The target is the FAD assembly factor SdhE from Piscirickettsia, a protein whose family helps attach the flavin cofactor to succinate dehydrogenase. The site is a mostly helical surface with adjoining loops, and the binder is a 120-residue nanobody.

Target sequence: MLLDSDSKRLRWACRRGMLELDLVLQPYVEKAYDGSSDRHKELFCKLLAEADQDLFIWFTQRETPKDSELADIVKVVLEYTQL

Starting nanobody: QVQLVETGGGLVQAGGSLRLSCAASGNISSILIMGWFRQAPGKQRELVAAILGDRSTAYADSVKGRFTISRDNTKGSVYLQMNSLKPEDTAVYYCAAIVRGGRGAEYDYWGRGTQVTVSS

The two are predicted to dock like this:
């Protein structure tokens, strides 16, 4: 319903220059975002503002975000994509 | 350590098909993502297809609908089926892997490459 327009906008925003990020972000947006809590939705939008290289090192588990809110949402996304 | 070896390259006419194979050996359980890159003369290397596990795939717009990446869970092999080939697909194709415990924003292991040439 109202979340359909947000989901379409987010699918566009999740199309990044790095295909590796698409492998992680697209499934989350397609399958998990709409059912997630308001907090997780806000944190996910915050996460999408970060640089591709930072997202890469976080999603490949080479580093953890220093920001605890970003660390929380990264963990949620990774769990859903079964990494 | 992981070793990657590409096979299946060759010369093909435009509109034809090729299937590339990437055999992985060593600590293959550490592999998170496998990707196929290509590099044409004078151009930067580009990722054309990637697979996370054996379920999630992503493709560059230039090959979407024509190329299919797949993985054989039992052998640790990754494949690139290339259909409807065009002269602009001519490149050296590389298999690459991202593993757990790697560093930086880079793929950790690379194959030697296999030449694909598409004649018009």
């Amino acid at each position: 319903m109202l979340l359909d327009s947000d989901s379409k906008r987010l699918r566009w925003a999740c199309r990044r220059g790095m295909l590796e990020l698409d492998l992680v972000l697209q499934p989350y947006v397609e399958k998990a975002y709409d059912g997630s809590s308001d907090r997780h939705k806000e944190l996910f939008c915050k996460l999408l503002a970060e640089a591709d290289q930072d997202l890469f090192i976080w999603f490949t588990q080479r580093e953890t975000p220093k920001d605890s809110e970003l660390a929380d949402i990264v963990k949620v996304v990774l769990e859903y994509t079964q990494l | 350590q992981v070793q990657l070896v590409e096979t299946g390259g060759g010369l093909v006419q435009a509109g034809g098909s090729l299937r590339l194979s990437c055999a992985a050996s060593g600590n293959i359980s550490s592999i998170l993502i496998m990707g196929w890159f290509r590099q044409a003369p004078g151009k930067q290397r580009e990722l054309v297809a990637a697979i996370l596990g054996d379920r999630s795939t992503a493709y560059a717009d230039s090959v979407k609908g024509r190329f299919t990446i797949s993985r054989d869970n039992t052998k640790g092999s990754v494949y690139l089926q290339m259909n409807s080939l065009k002269p602009e697909d001519t490149a050296v194709y590389y298999c690459a892997a991202i593993v757990r415990g790697g560093r930086g924003a880079e793929y950790d292991y690379w194959g030697r490459g296999t030449q694909v040439t598409v004649s018009s």

Every structure here is a model, and every effect on binding is calculated rather than measured in an experiment. Residues are numbered sequentially along each chain, not by an antibody scheme. Each candidate makes swaps in the working design, the best nanobody so far, and is compared with it.

## Position 105

What does A105I do in CDR3? Predicted binding is improved. The alanine rests against the target's Q53 and F56, and isoleucine keeps both while reaching I57, plausibly burying more nonpolar surface. Although the binder's V99 loses its backbone hydrogen bond to target R62, this becomes the working design.

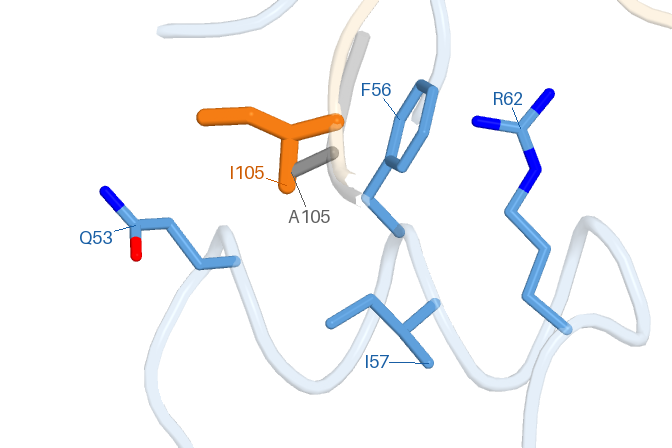
A105I beside target Q53, F56, I57 and R62, with the old side chain gray, the new one orange and target residues blue. These views use one predicted model apiece and draw its polar contacts as dashes; a bond that most other predictions lack is treated as absent in the text.

## Positions 52 and 105

What comes of pairing L52S in CDR2 with I105V? The modelled interaction gets stronger. Valine retains the isoleucine's partners and adds the target's M18. Serine keeps target L83 but gives up L23, whose backbone also loses a hydrogen bond from the binder's S56. Neither swap can be credited alone, and both are carried forward.

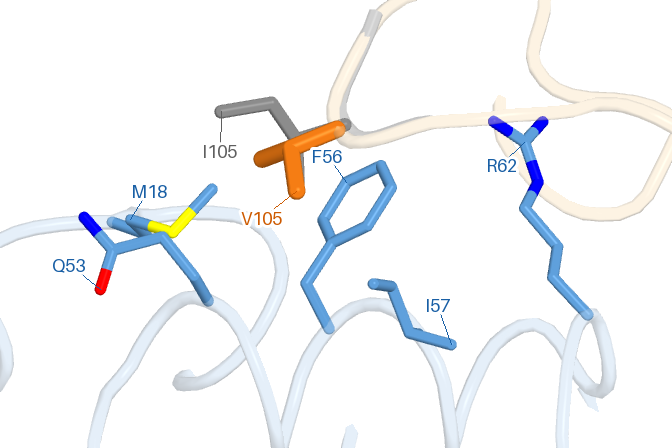
I105V with target M18, Q53, F56, I57 and R62.

## Positions 56 and 104

How does the design fare with S56Y and G104S? Predicted binding is reduced. Tyrosine packs on the target's P27, which serine only grazes, and position 104 keeps its backbone bond to target R62. However, the binder's V105 comes away from target Q53 and F56. Replacing the flexible glycine may disturb CDR3, though the swaps are not tested separately.

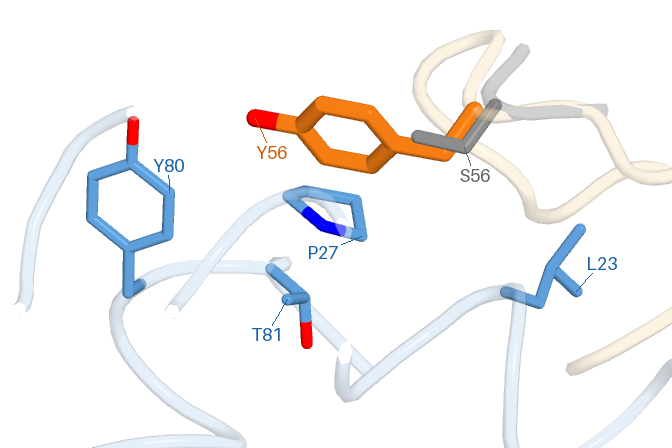
S56Y with target L23, P27, Y80 and T81.

## Positions 52, 54 and 103

What if S52D, D54N and R103E are made together? They weaken the modelled interaction. Asparagine gains hydrogen bonds to the target's Q82 and T81 backbone, while positions 52 and 103 keep their contacts, so the contacts do not explain the loss. An aspartate against the target's nonpolar L83 may be costly to bury.

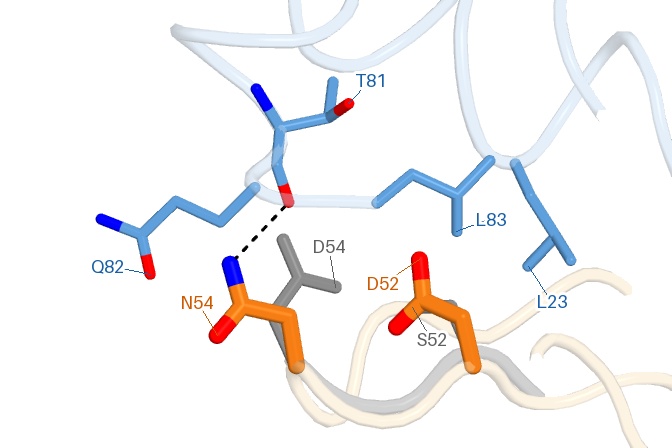
D54N and S52D with target L23, T81, Q82 and L83.

## Positions 52, 56 and 106

What is the effect of S52L, S56Y and E106Y? Predicted binding is improved, and the pose shifts. The restored leucine lies on the target's L23, V24 and T81. The binder's Y56 covers target Q26, P27 and E30 and hydrogen-bonds to E30. Y106 keeps the glutamate's backbone bond to target R62, adding packing on M18, E20 and F56 and a hydrogen bond to E20.

Elsewhere, the binder's R100 now bonds to target T81, and its G101 to the T60 backbone. Tyrosine's combination of a broad ring and a hydroxyl seems to suit these partly oily, partly acidic patches, but the gain belongs to the swaps as a set. All three enter the working design.

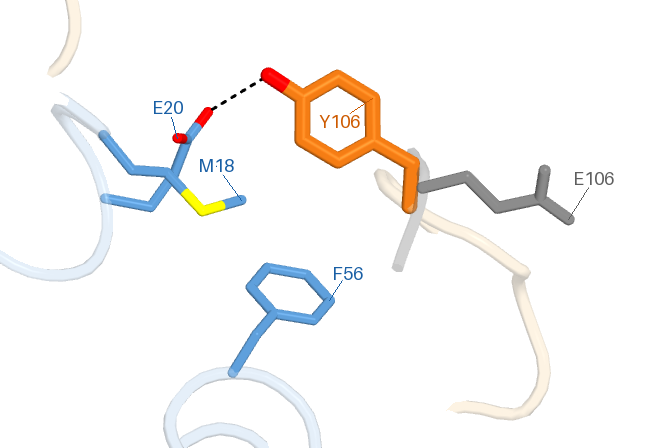
E106Y with target M18, E20 and F56.

## Position 106

Does Y106K make a difference? Predicted binding is essentially unchanged. Lysine loses the tyrosine's contacts with target M18, E20 and F56 but preserves the backbone bond to R62. New contacts, including the binder's R103 with target R62, may compensate. The ring therefore looks dispensable, although with no gain the working design keeps it.

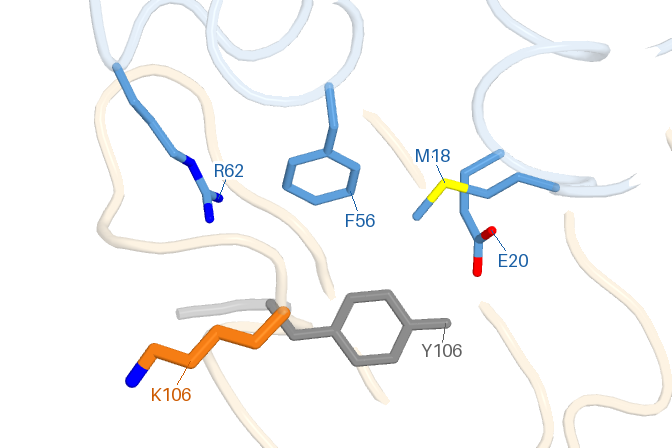
Y106K with target M18, E20, F56 and R62.

## Positions 53 and 56

What happens with G53I and Y56E in CDR2? The modelled interaction gets much weaker. Isoleucine packs on the target's L83, and glutamate forms a salt bridge with its K31. But the tyrosine's contacts with target Q26 and E30 vanish, as do the bonds from binder R100 to target T81. An acid near E30 may also be repelled.

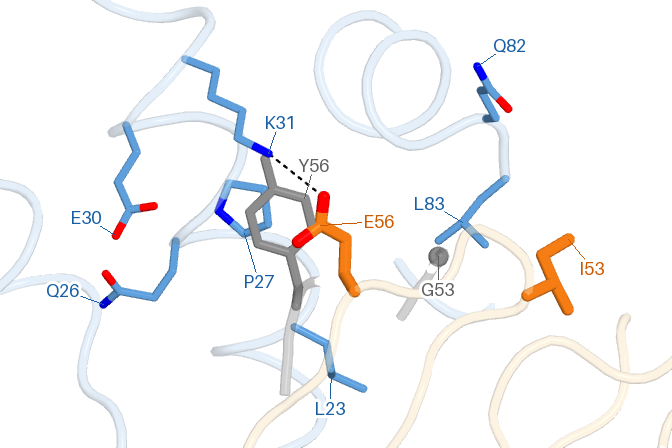
Y56E and G53I with target L23, Q26, P27, E30, K31, Q82 and L83.

## Positions 32, 50 and 58

How do L32I in CDR1 and A50L and A58V in CDR2 play out? Predicted binding falls sharply. Position 32 keeps the target's T60 but loses T81. L50 gains packing on target L19, E20 and L23, while V58 has the same partners as alanine. The added bulk may displace neighbours, since binder L52 leaves target V24 and binder Y56 loses its bond to E30.

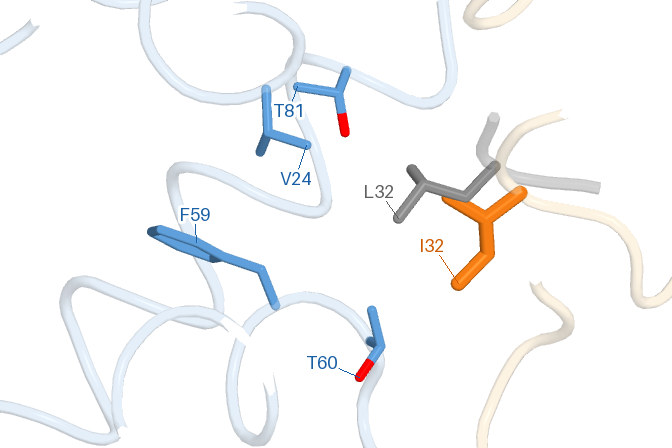
L32I with target V24, F59, T60 and T81.

## Positions 53, 58 and 106

Where do G53V, A58I and Y106E lead? To a weaker modelled interaction. Valine merely brushes the target's Q82 and L83, isoleucine adds target D22, and glutamate retains only the backbone bond to R62. The binder's Y56 loses its hold on target Q26 and its bond to E30. Since lysine is tolerated at 106, the missing ring alone is an unlikely explanation.

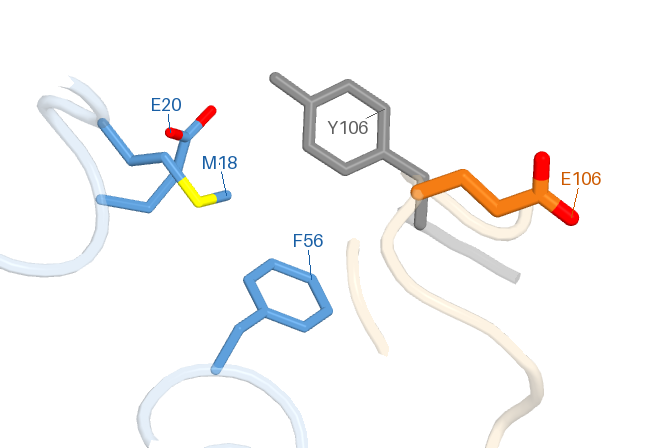
Y106E with target M18, E20 and F56.

## Positions 53 and 105

What about G53K with V105Q? Predicted binding is reduced. Neither new side chain finds a firm partner, and in this pose the outgoing valine itself only skims the target's F56. The binder's L52 slides from target T81 to L83, and its Y56 again loses Q26 and the bond to E30, suggesting that CDR2 sits differently.

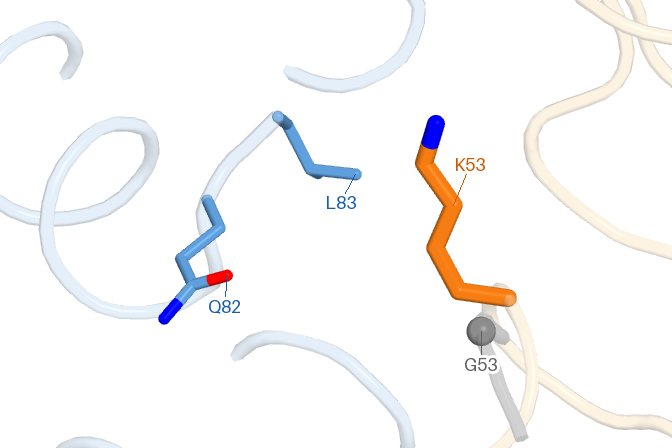
G53K with target Q82 and L83, the old binder laid onto the new pose.

## Positions 99 and 100

How does CDR3 respond to V99E and R100H? The modelled interaction weakens. Position 99 gains a backbone bond to the target's R62, and histidine packs against and bonds to Q61. Lost are the arginine's hydrogen bonds to the side chain and backbone of target T81, which the shorter histidine may be unable to reach.

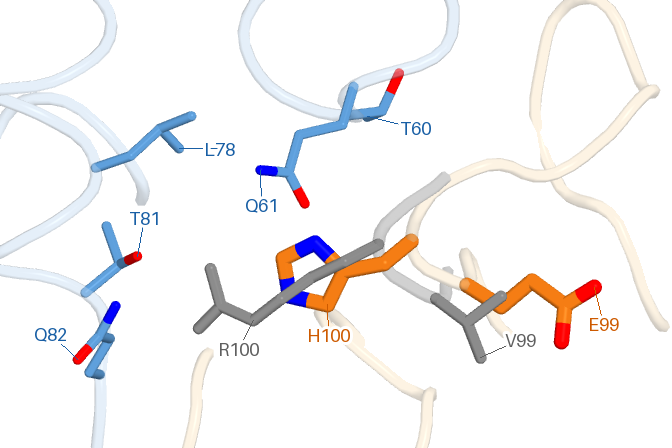
R100H and V99E with target T60, Q61, L78, T81 and Q82.

## Position 53

What does G53L do by itself? It reduces predicted binding. Leucine packs on the target's L83, which glycine hardly meets, but binder L52 leaves target T81, and binder Y56 loses Q26 and its bond to E30. The same losses accompany lysine here. Glycine probably permits a backbone shape or close fit that positions the rest of CDR2.

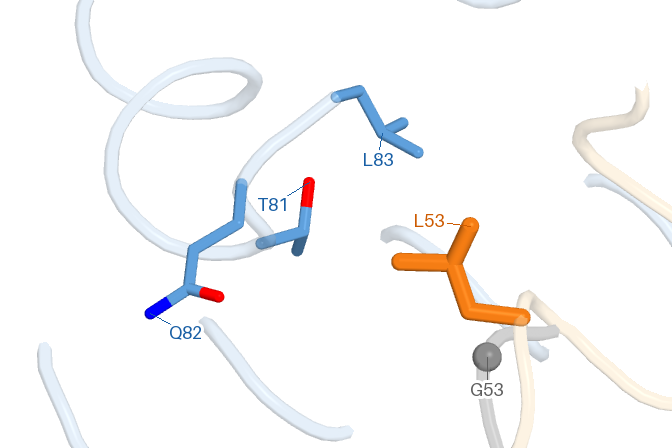
G53L with target T81, Q82 and L83, the old binder laid onto the new pose.

## Positions 106 and 107

What follows from Y106D and Y107T? Predicted binding is greatly reduced, and the model cannot place the nanobody with confidence, so no new contacts can be described. Both tyrosines pack against and hydrogen-bond to the target's E20. Because Y106 alone can be replaced, suspicion falls on losing Y107, on placing aspartate near an acidic residue, or on both.

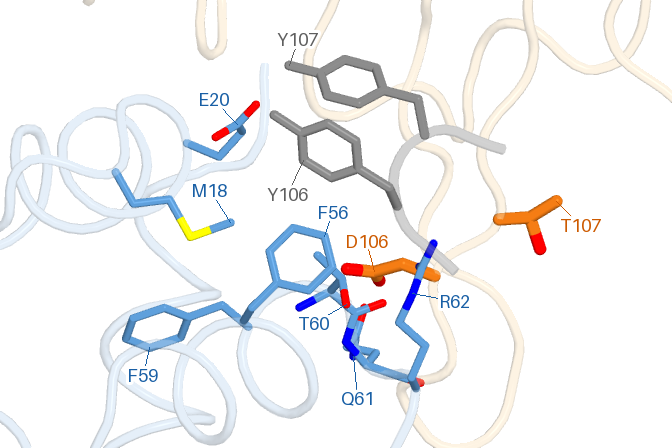
Y106D and Y107T with target M18, E20, F56, F59, T60, Q61 and R62, the variant laid onto the earlier design's pose.

## Positions 99, 100 and 106

What results from V99I, R100N and Y106F? The modelled interaction gets weaker. Position 99 gains a backbone bond to target R62, and phenylalanine keeps M18 and R62 but loses E20 and F56. Asparagine, like histidine, trades the target's T81 for Q61. Given the tolerance for lysine at 106, the lost arginine is a plausible cause, though unproven.

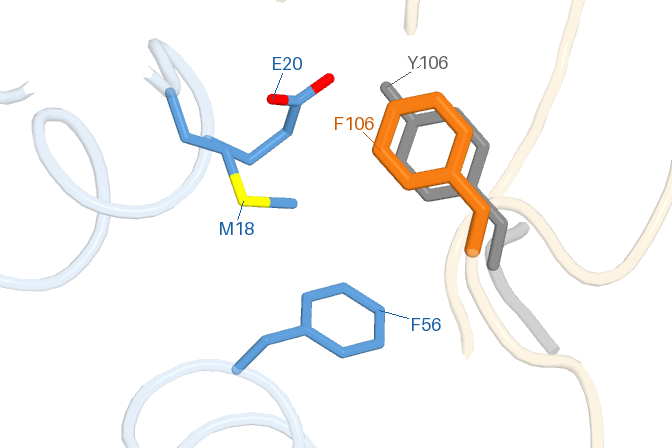
Y106F with target M18, E20 and F56.

## Positions 53 and 56

What does combining G53L with Y56L bring? A large drop in predicted binding. L53 makes only glancing contact, and L56 keeps the target's P27 without Q26 or E30. The binder's L32, I33 and L52 also lose packing. The drop exceeds that of G53L alone, suggesting that leucine cannot stand in for the tyrosine's ring and hydroxyl.

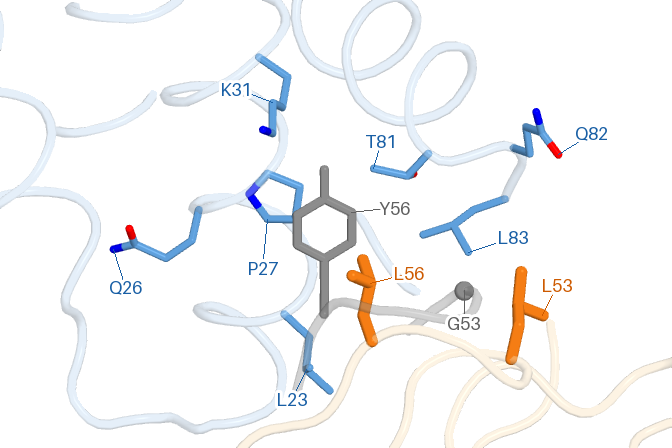
Y56L and G53L with target L23, Q26, P27, K31, T81, Q82 and L83.

## Positions 52 and 57

How do the aromatic swaps L52F and T57Y turn out? The modelled interaction becomes far weaker. Phenylalanine keeps the leucine's partners and adds the target's P27 and L83, while position 57 stays peripheral. Binder I33 loses target L23, and binder R100 loses its bond to the T81 side chain. Crowding is possible, but the contacts do not explain so large a loss.

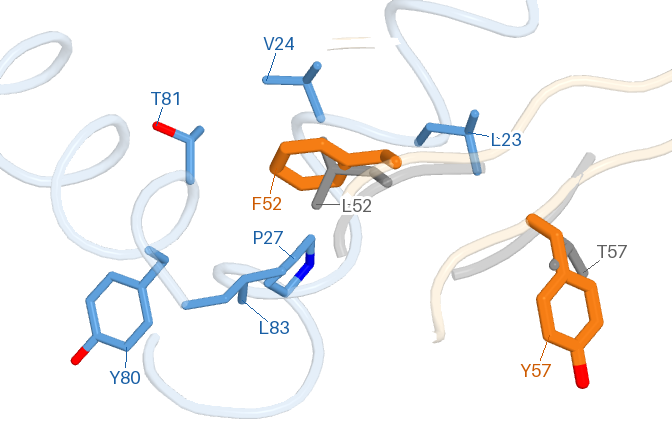
L52F and T57Y with target L23, V24, P27, Y80, T81 and L83.

## Positions 52, 56 and 100

What changes with L52Q, Y56W and R100H? Predicted binding goes down. Glutamine bonds to the backbone of the target's Q82 but loses the nonpolar V24. Tryptophan covers the same target residues as tyrosine without hydrogen-bonding to E30, and histidine again exchanges target T81 for Q61. Any of these losses could contribute.

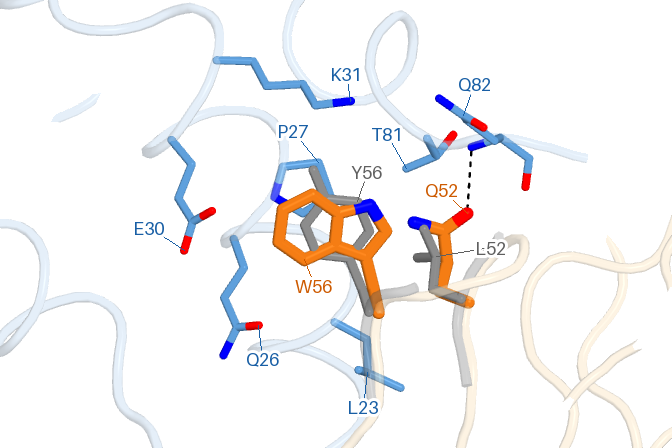
Y56W and L52Q with target L23, Q26, P27, E30, K31, T81 and Q82.

## Positions 52 and 55

What is the outcome of L52V with R55W? The modelled interaction is much weaker. Valine keeps the target's L23 and gains L83 but misses V24 and T81. Tryptophan forfeits the arginine's salt bridge with target E30 and finds no lasting partner. Binder Y56 also stops packing on target Q26 and E30, so both nonpolar fit and charge pairing appear to suffer.

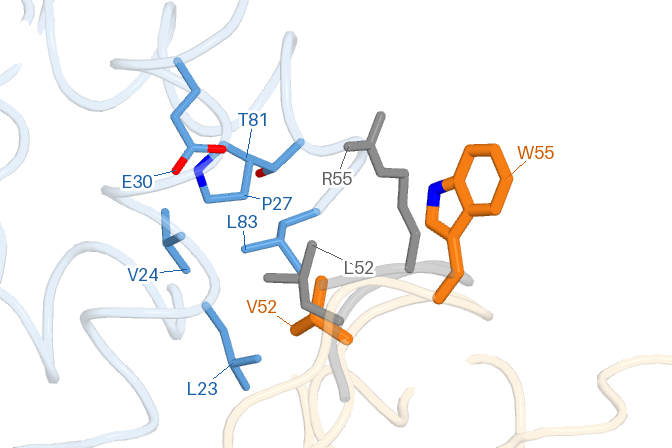
L52V and R55W with target L23, V24, P27, E30, T81 and L83.

## What the predictions favor

The best design overall is the candidate made with S52L, S56Y and E106Y. It differs from the start by S56Y, A105V and E106Y, with a confidently modelled interface and much stronger predicted binding.

Final nanobody: QVQLVETGGGLVQAGGSLRLSCAASGNISSILIMGWFRQAPGKQRELVAAILGDRYTAYADSVKGRFTISRDNTKGSVYLQMNSLKPEDTAVYYCAAIVRGGRGVYYDYWGRGTQVTVSS

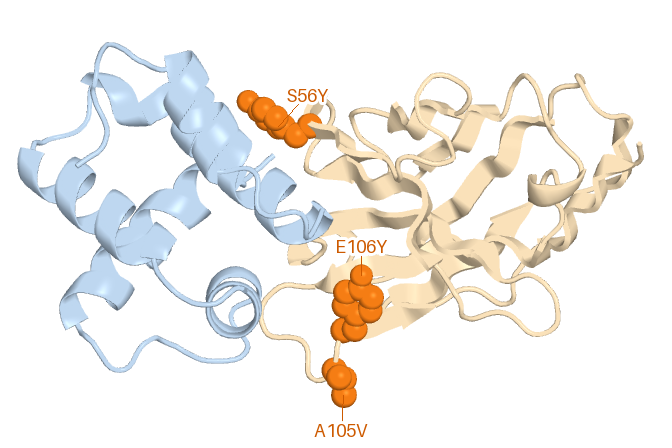
The whole final complex, with the target pale blue, the binder pale orange and side chains that differ from the start as orange spheres.

Around the target's L19, L23 and V24, the predictions favor modest nonpolar side chains, supplied by the binder's I33, L47, L52 and A58. Binder L32 and I98 provide similar packing at target T60. Beside this patch, the models favor a tyrosine at binder position 56, lying over target Q26 and P27 and bonding to E30, with binder R55 supplying the opposite charge to that glutamate.

In CDR3, the favored arrangement has R100 reaching target T81, Y107 bonding to target E20, and D108 and the loop backbone holding target R62. Position 106 accepts tyrosine or lysine. Nonpolar branching at 105 helps in the early pose but makes little contact in the final one.

The predictions argue against replacing binder G53, adding bulk around positions 50, 52, 57 and 58, shortening R100, or putting acids near target E20 and E30. Most of these warnings rest on combined swaps, and only G53L is isolated. Throughout, a new contact counts for little in the models if it comes at the expense of CDR2's hold on target E30 or CDR3's reach to target T81.